# Mutating a nanobody against an Actinomycetes ferritin

Target, ferritin from Actinomycetes: MKMSEDLEVGFGRQITREFGSAMLYRQLAIELELRDLPGMASWMRAHATEELGHADRLIAHLVARGNHPLIGDITVPSIKADNVTELFEIALEAEQEISEAIRELYRLAEEQGDIDSRPTIDWFISEQIEEEDTVGEIVGRLRMVEEDGSGLLRIDAELASSGA

Starting nanobody, numbered sequentially rather than by an antibody scheme: QVQLQESGGGLVQAGGSLRLSCAAAGRTSSIRAVGWFRQAPGKEREFVGTMGWYLGATYYADSVKGRFIISRDNAKNTVYLQMNSLKPEDTAVYYCAAKVLSPSRSSEYDYWGQGTQVTVSS

This is the structural model for those sequences.
């Protein structure tokens, strides 16, 4: 059974945001590579791939419902960060944007009486809790080392093994 | 430092439209969200809507949902508030505000514009 036009538009915007998130993570990876932190860059690239999977999950839901998902315009803002911690804070803020958008999508589905979207949206709610926790932990550790070179290299090595 | 400048306020008849602009300058790469707020005479300042800077997610207060639209021009570092189907109760000074990347423990908006008056006549 097809979802409403309003909900279809809402899901389409979310699909676009997930693709935008993937591109943001790829840009963050570039910034880290240029700073000679390839382990952190690898982590960002792996996370970008996960965001593509998030977009695919939303697309699959709409297609299965007989709806027509449309990918909108994606713009990746210029990243001007003073240090490594700020790059990961940008990632955390982007995850928080997605989390708020998922909550709004949940509210819209409830307003429309769309029960069939619940399993998909619930999955994203749980996923976003883990995404924010994971990135938040990295930010916390980066704040602890305060841009110290040996601390940054240690975190870089740790993320290289976890992002592979 | 981020500097914010609102423009586009004025007098409009009920049912009409206005578009407000919020131009951001300075360290704009630190902005994580831009919000619109309004304050009517004798009332508390109230939330109108917000837009995330990186992915463009928008949220609106129930009182303006479906009538107000936030958009952004990345080339100009400008956020817009398109206000449609205006009502006399929308009369207020409208402020834009920015949350920035900060080690701050506060979730409050860090930078505010001076405000622009919107008056909706019946």
């Amino acid at each position: 059974m097809k979802m409403s036009e309003d909900l279809e538009v809402g899901f389409g915007r979310q699909i676009t945001r997930e693709f935008g998130s993937a591109m943001l993570y790829r840009q963050l990876a570039i910034e880290l590579e240029l700073r000679d932190l390839p382990g952190m860059a690898s982590w960002m690239r792996a996370h970008a791939t996960e965001e593509l999977g998030h977009a695919d999950r939303l697309i699959a839901h709409l297609v299965a419902r007989g709806n027509h998902p449309l990918i909108g315009d994606i713009t990746v803002p210029s990243i001007k960060a003073d240090n490594v911690t700020e790059l990961f804070e940008i990632a955390l803020e982007a995850e928080q944007e997605i989390s708020e958008a998922i909550r709004e999508l949940y509210r819209l589905a409830e307003e429309q009486g769309d029960i069939d979207s619940r399993p998909t949206i619930d999955w994203f709610i749980s996923e976003q809790i883990e995404e924010e926790d994971t990135v938040g932990e990295i930010v916390g550790r980066l704040r602890m080392v305060e841009e110290d070179g040996s601390g940054l290299l240690r975190i870089d090595a740790e993320l290289a093994s976890s992002g592979a | 430092q981020v500097q914010l400048q609102e423009s586009g306020g004025g007098l409009v008849q009920a049912g009409g439209s206005l578009r407000l602009s919020c131009a951001a300058a300075g360290r704009t790469s630190s902005i994580r969200a831009v919000g619109w707020f309004r304050q009517a005479p004798g009332k508390e300042r109230e939330f109108v809507g917000t837009m995330g800077w990186y992915l463009g997610a928008t949220y609106y207060a129930d009182s303006v949902k479906g009538r107000f639209i936030i958009s952004r021009d990345n080339a100009k570092n400008t956020v817009y508030l398109q206000m449609n189907s205006l009502k006399p109760e929308d009369t207020a000074v409208y402020y834009c505000a920015a949350k920035v990347l900060s080690p701050s423990r506060s979730s409050e908006y860090d930078y505010w514009g001076q405000g622009t008056q919107v008056t909706v006549s019946s």

All structures and effects on binding described here were computed, not measured.

## R27K and L55W

The first mutant combined R27K in CDR1 with L55W in CDR2 and was predicted to weaken binding. In the starting nanobody, R27 formed salt bridges with target D82 and E86. Binder L55 rested against target G20, S21, A94, E97 and I98, and its backbone hydrogen-bonded to E97.

The mutant could not be placed reliably on the target. Lysine kept the positive charge, while tryptophan may have been too bulky for the leucine's space, but neither mutation was tested alone. The starting nanobody remained the working design.

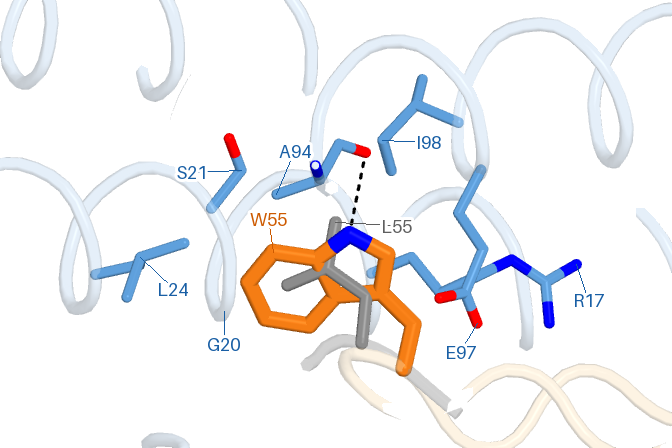
L55W, with the old side chain in gray, the new one in orange, and target R17, G20, S21, L24, A94, E97 and I98 in blue. These views use one predicted model apiece and draw its polar contacts as dashes; the description keeps to bonds found in a majority of the models.

## S102D

S102D, in CDR3, left predicted binding about the same. The serine only grazed target R143, and so did the aspartate. An acid near an arginine might suggest a salt bridge, but none appeared, perhaps because the two were not close enough. The mutation was not kept.

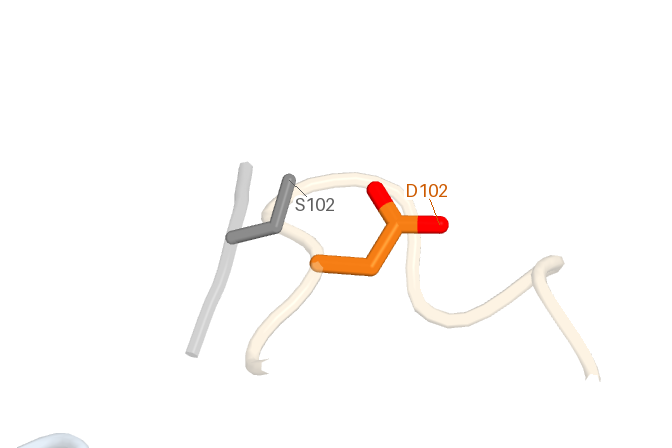
S102D, with no target residue near enough to be drawn.

## A57L

Introducing A57L into CDR2 was predicted to destabilize the complex. The alanine's methyl group had lain against target R17, whereas the leucine mutant had no dependable binding mode. Leucine adds three carbons and reaches farther from the backbone, so it may have overfilled the space. The working design kept its alanine.

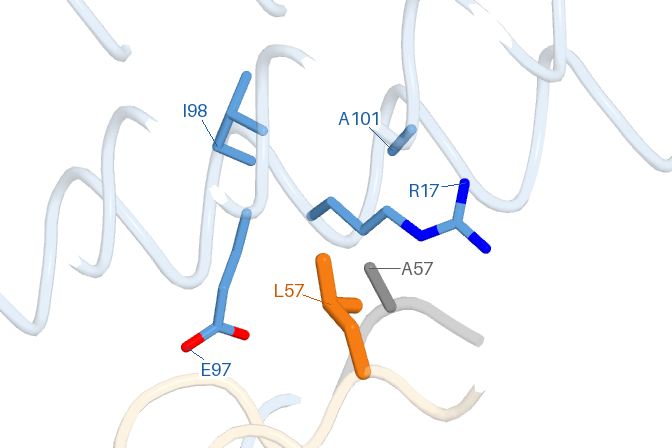
A57L beside target R17, E97, I98 and A101.

## R27Y and A57L

A mutant pairing R27Y in CDR1 with A57L in CDR2 was inferior by the score. Tyrosine lacked the charge behind the arginine's salt bridges to target D82 and E86, and leucine again enlarged the side chain facing target R17. The modelled complex was too uncertain to reveal new contacts. Since A57L had been unfavorable alone, the effect of R27Y stayed unclear, and both were dropped.

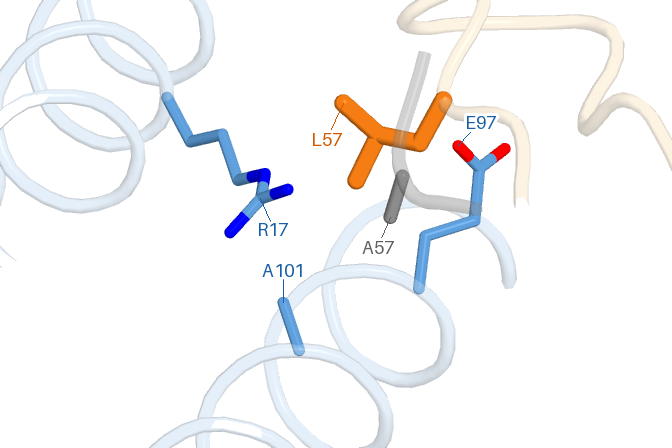
The A57L mutation of this pair, with target R17, E97 and A101.

## G52T and G56K

Together, G52T and G56K in CDR2 were predicted to weaken binding. Binder G52 had brushed target E97, and the backbone of G56 had hydrogen-bonded to that same glutamate.

Although a lysine could in principle pair with the acid, no trustworthy arrangement emerged. Glycine permits tight turns and close approaches that other residues resist, so one or both side chains may have distorted the loop. Neither was retained.

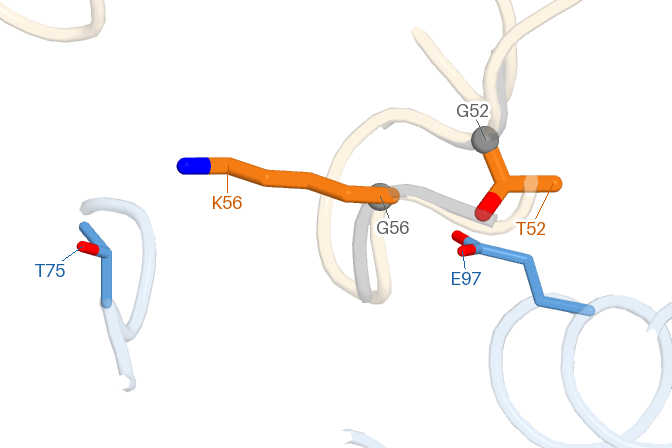
G52T and G56K overlaid on the earlier design's pose, with target T75 and E97.

## Y54F and L101W

The combination of Y54F in CDR2 and L101W in CDR3 was predicted to destabilize the complex. Binder Y54 had contacted target L24, P77, I90 and E93, while binder L101 lay against target E89, I90 and E93.

The mutant's position on ferritin was unresolved. Losing the tyrosine hydroxyl could have mattered, as could putting a large indole beside two glutamates, but the effects could not be separated. The working design was unchanged.

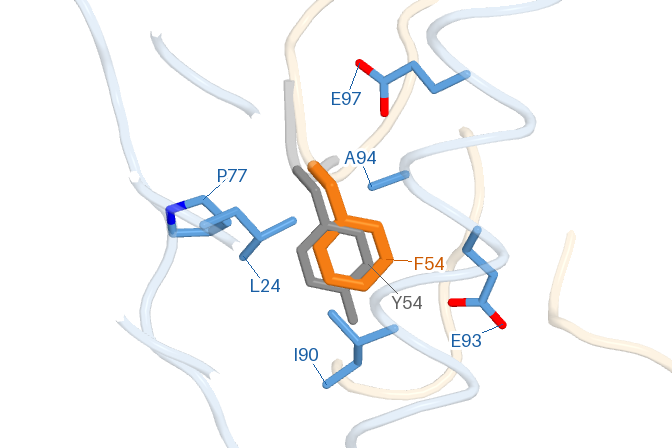
Y54F among target L24, P77, I90, E93, A94 and E97.

## Y54R

The CDR2 mutant Y54R was inferior by the score and was set aside. Besides packing its ring against the target, the tyrosine had made a backbone hydrogen bond to target E97. Arginine offered a charge complementary to the nearby acids, yet gave no reliable complex. Its long, charged side chain may have suited the nonpolar target residues L24, P77 and I90 poorly.

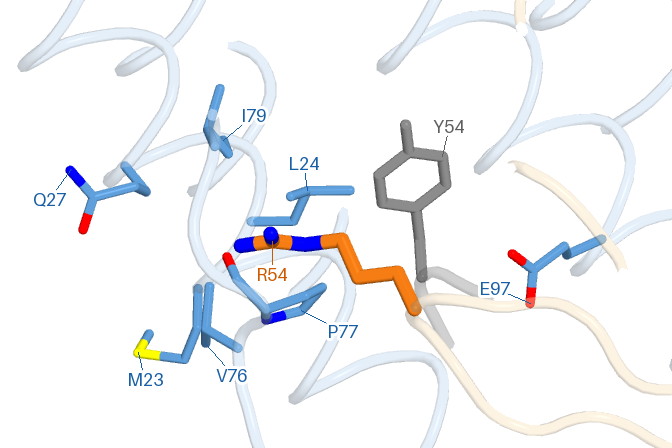
Y54R superimposed on the earlier design's pose, with target M23, L24, Q27, V76, P77, I79 and E97.

## Y54D

With Y54D at the same CDR2 position, the prediction was weaker binding. Aspartate removed the ring that had met target L24, P77 and I90, and would have brought a negative charge near target E93 and E97. Lost packing and repulsion were both plausible causes, although the mutant's contacts could not be established. The tyrosine stayed.

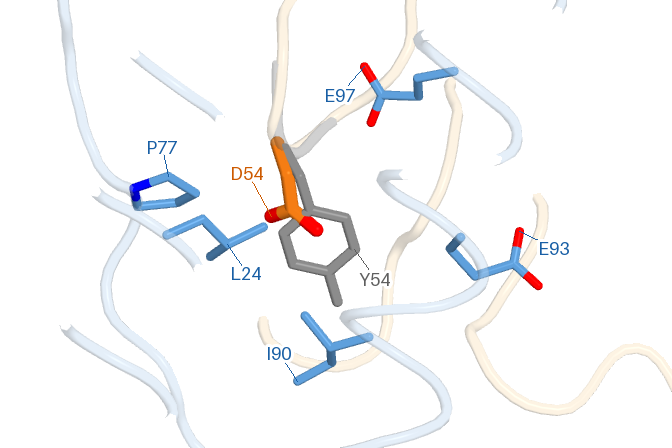
Y54D laid over the earlier design's pose, with target L24, P77, I90, E93 and E97.

## S29G and A57L

Combining S29G in CDR1 with A57L in CDR2 was predicted to destabilize the complex. Binder S29 had leaned on target K80 and hydrogen-bonded to its backbone, and glycine left no side chain to offer there. Like the earlier mutants carrying A57L, this one lacked a credible placement. The leucine facing target R17 could have been enough to explain that, so little was learned about S29G. Both mutations were discarded.

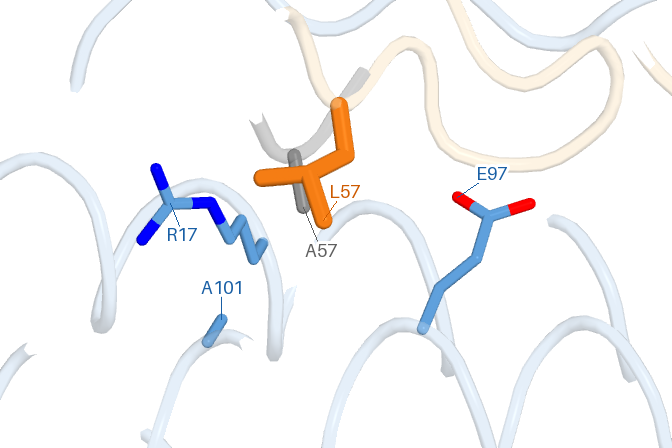
The A57L mutation of this mutant, near target R17, E97 and A101.

## L101R

L101R, in CDR3, was predicted to strengthen binding. The leucine had touched target E89, I90 and E93 without answering either negative charge. Arginine gave up the I90 contact, but still packed against both glutamates and formed salt bridges with them. It probably suited the site because its aliphatic stem supplied packing while its tip paired with the acids.

Elsewhere, binder R27 lost its salt bridge to target D82, and binder L55 lost contact with target G20. Despite these losses, the mutant became the working design.

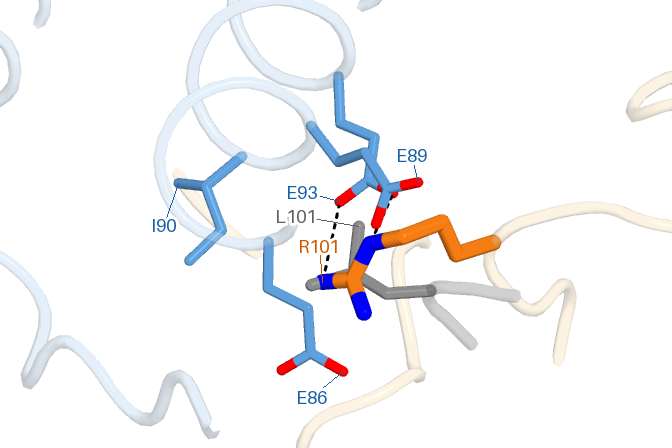
L101R facing target E86, E89, I90 and E93.

## S29N

Adding S29N in CDR1 made no appreciable difference to predicted binding. In the working design the serine rested against target K80, and asparagine did likewise. The larger polar side chain seemed to be tolerated without finding a new partner, so the serine was kept.

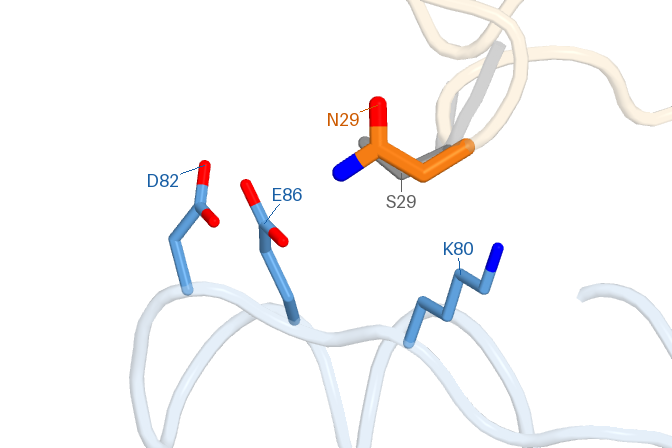
S29N alongside target K80, D82 and E86.

## Y54H

The CDR2 mutation Y54H was predicted to stabilize the complex. In the working design, tyrosine contacted target P77, I90 and E93. Histidine exchanged P77 for target A94, gained a hydrogen bond to E93 and preserved the backbone bond to target E97. A compact polar ring may have combined packing and hydrogen bonding in a way that arginine, aspartate and phenylalanine could not, though those were tried before L101R was present.

Other contacts adjusted too. Binder R27 gained a salt bridge to target E86, and the backbones of binder L55 and A57 gained hydrogen bonds to target T75 and E97, respectively. Binder W53 lost its backbone bond to E97. Y54H joined L101R in the working design.

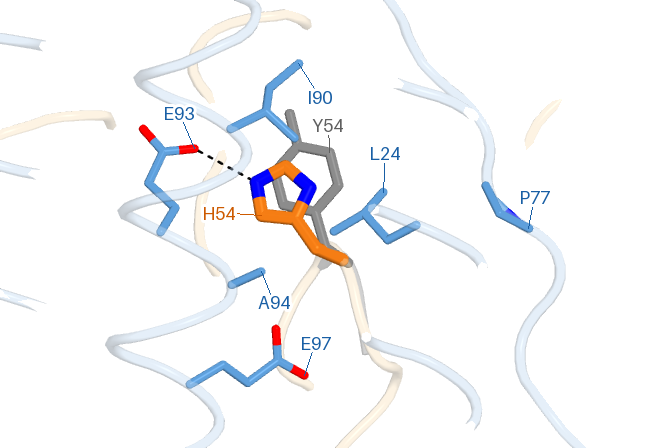
Y54H with target L24, P77, I90, E93, A94 and E97.

## R101M

R101M, in CDR3, was predicted to weaken binding greatly. Methionine is long and flexible like arginine, but being neutral it could not reproduce the salt bridges to target E89 and E93. No convincing bound arrangement was found. This supported the inference that charge, more than length, accounted for the arginine's advantage, and R101 stayed.

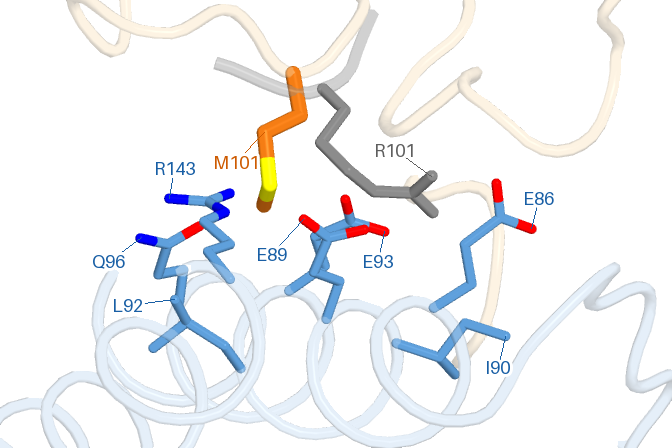
R101M overlaid on the earlier design's pose, with target residues including E86, E89, I90 and E93.

## L55I and A57V

The CDR2 double mutant carrying L55I and A57V was superior by the score. Isoleucine retained the leucine's contacts with target S21, A94, E97 and I98 and added target R17, although the backbone bond to target T75 disappeared. Valine stayed against R17 and packed against target A101 in place of E97. Both positions kept their backbone bonds to E97, and binder W53 regained its own.

Both new residues branch close to the backbone, which may have steadied the loop. Valine is also shorter than leucine and may have fitted where A57L did not. Neither mutation could be credited alone, and both entered the working design.

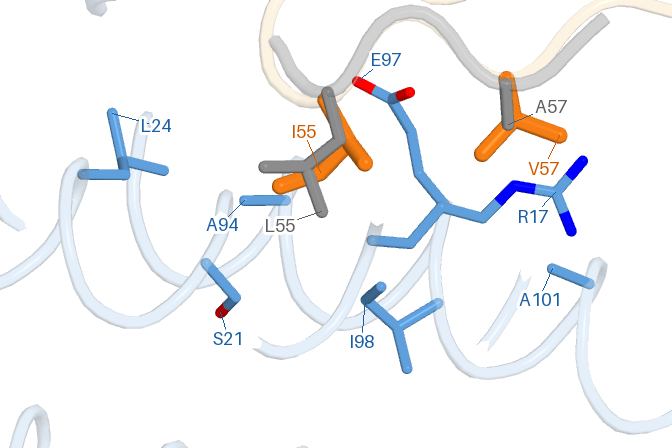
L55I and A57V among target R17, S21, L24, A94, E97, I98 and A101.

## S29A and G52D

S29A in CDR1 together with G52D in CDR2 was predicted to destabilize the complex severely. The serine had rested on target K80, whereas alanine only skimmed target E93. At binder position 52, glycine's slight contact with target E97 gave way to a salt bridge between aspartate and target R17.

The nanobody also shifted. Binder R32 and H54 picked up contacts with target E97 while losing E93 and I90, respectively. Binder I55 reached target G20, and binder W53 lost its backbone bond to E97. The new salt bridge apparently did not make up for the rearrangement, and neither mutation was kept.

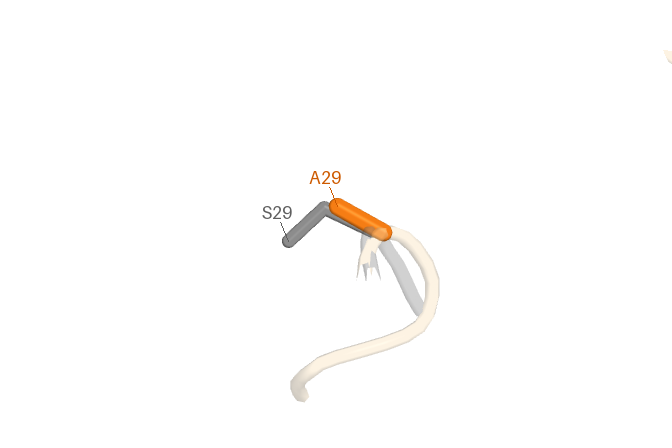
S29A, with the old binder laid onto the new pose and no target residue close enough to be drawn.

## P103R

P103R, in CDR3, was about level with the working design by the score. Proline had made no consistent contact with ferritin. Arginine reached target R143, but this brought two positive charges together, and repulsion may have offset the added packing. The mutation was not adopted.

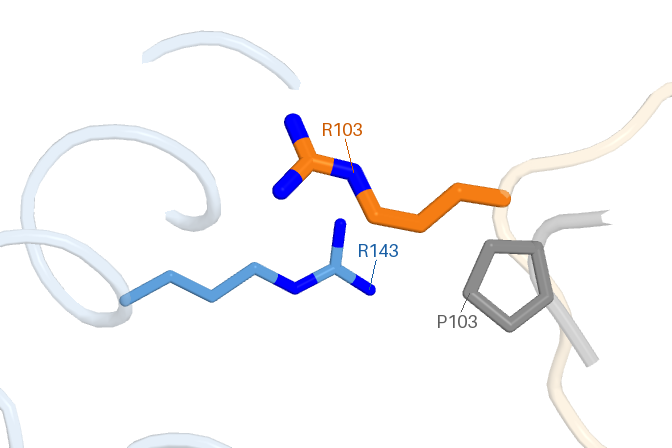
P103R next to target R143.

## The final design and what the target favored

The best design carried Y54H, L55I, A57V and L101R. It was far superior to the starting nanobody by the score, although its interface was predicted with only moderate confidence.

Final nanobody: QVQLQESGGGLVQAGGSLRLSCAAAGRTSSIRAVGWFRQAPGKEREFVGTMGWHIGVTYYADSVKGRFIISRDNAKNTVYLQMNSLKPEDTAVYYCAAKVRSPSRSSEYDYWGQGTQVTVSS

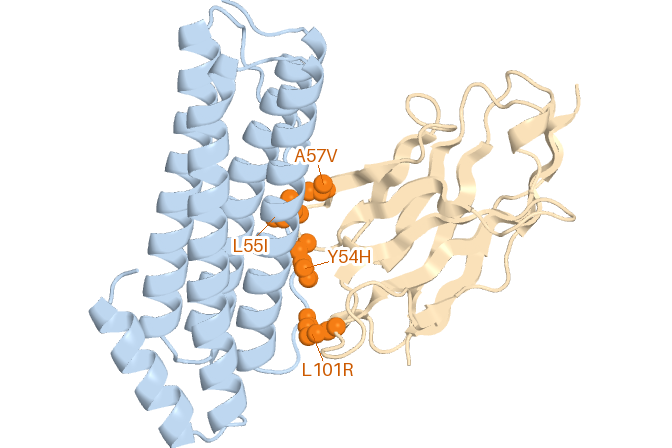
The whole final complex, with the target in pale blue, the binder in pale orange, and side chains that differ from the start as orange spheres.

The predictions favored positive charge facing the target's acidic patch. The clearest case was binder R101, which in the final design formed salt bridges with target E86, E89 and E93. Binder R27 paired with target D82 and E86, though its contribution was never isolated.

They also favored a CDR2 whose backbone, from W53 through V57, hydrogen-bonded to target E97. Within that loop, the preferred side chains were a small polar ring at 54, against target I90, E93 and A94, and the compact branched pair of isoleucine at 55 and valine at 57, beside target R17. Binder R32, Y59, N74 and N77 made further contacts but were never varied.

The predictions argued against a nonpolar residue at binder position 101, arginine or aspartate at 54, and leucine at 57. Tryptophan at 55 and replacements for the glycines at 52 and 56 also looked risky, though only on the evidence of double mutants. Single mutations at 29, 102 and 103 changed little, and the predicted gains came from matching charge and size at positions already packed against the target.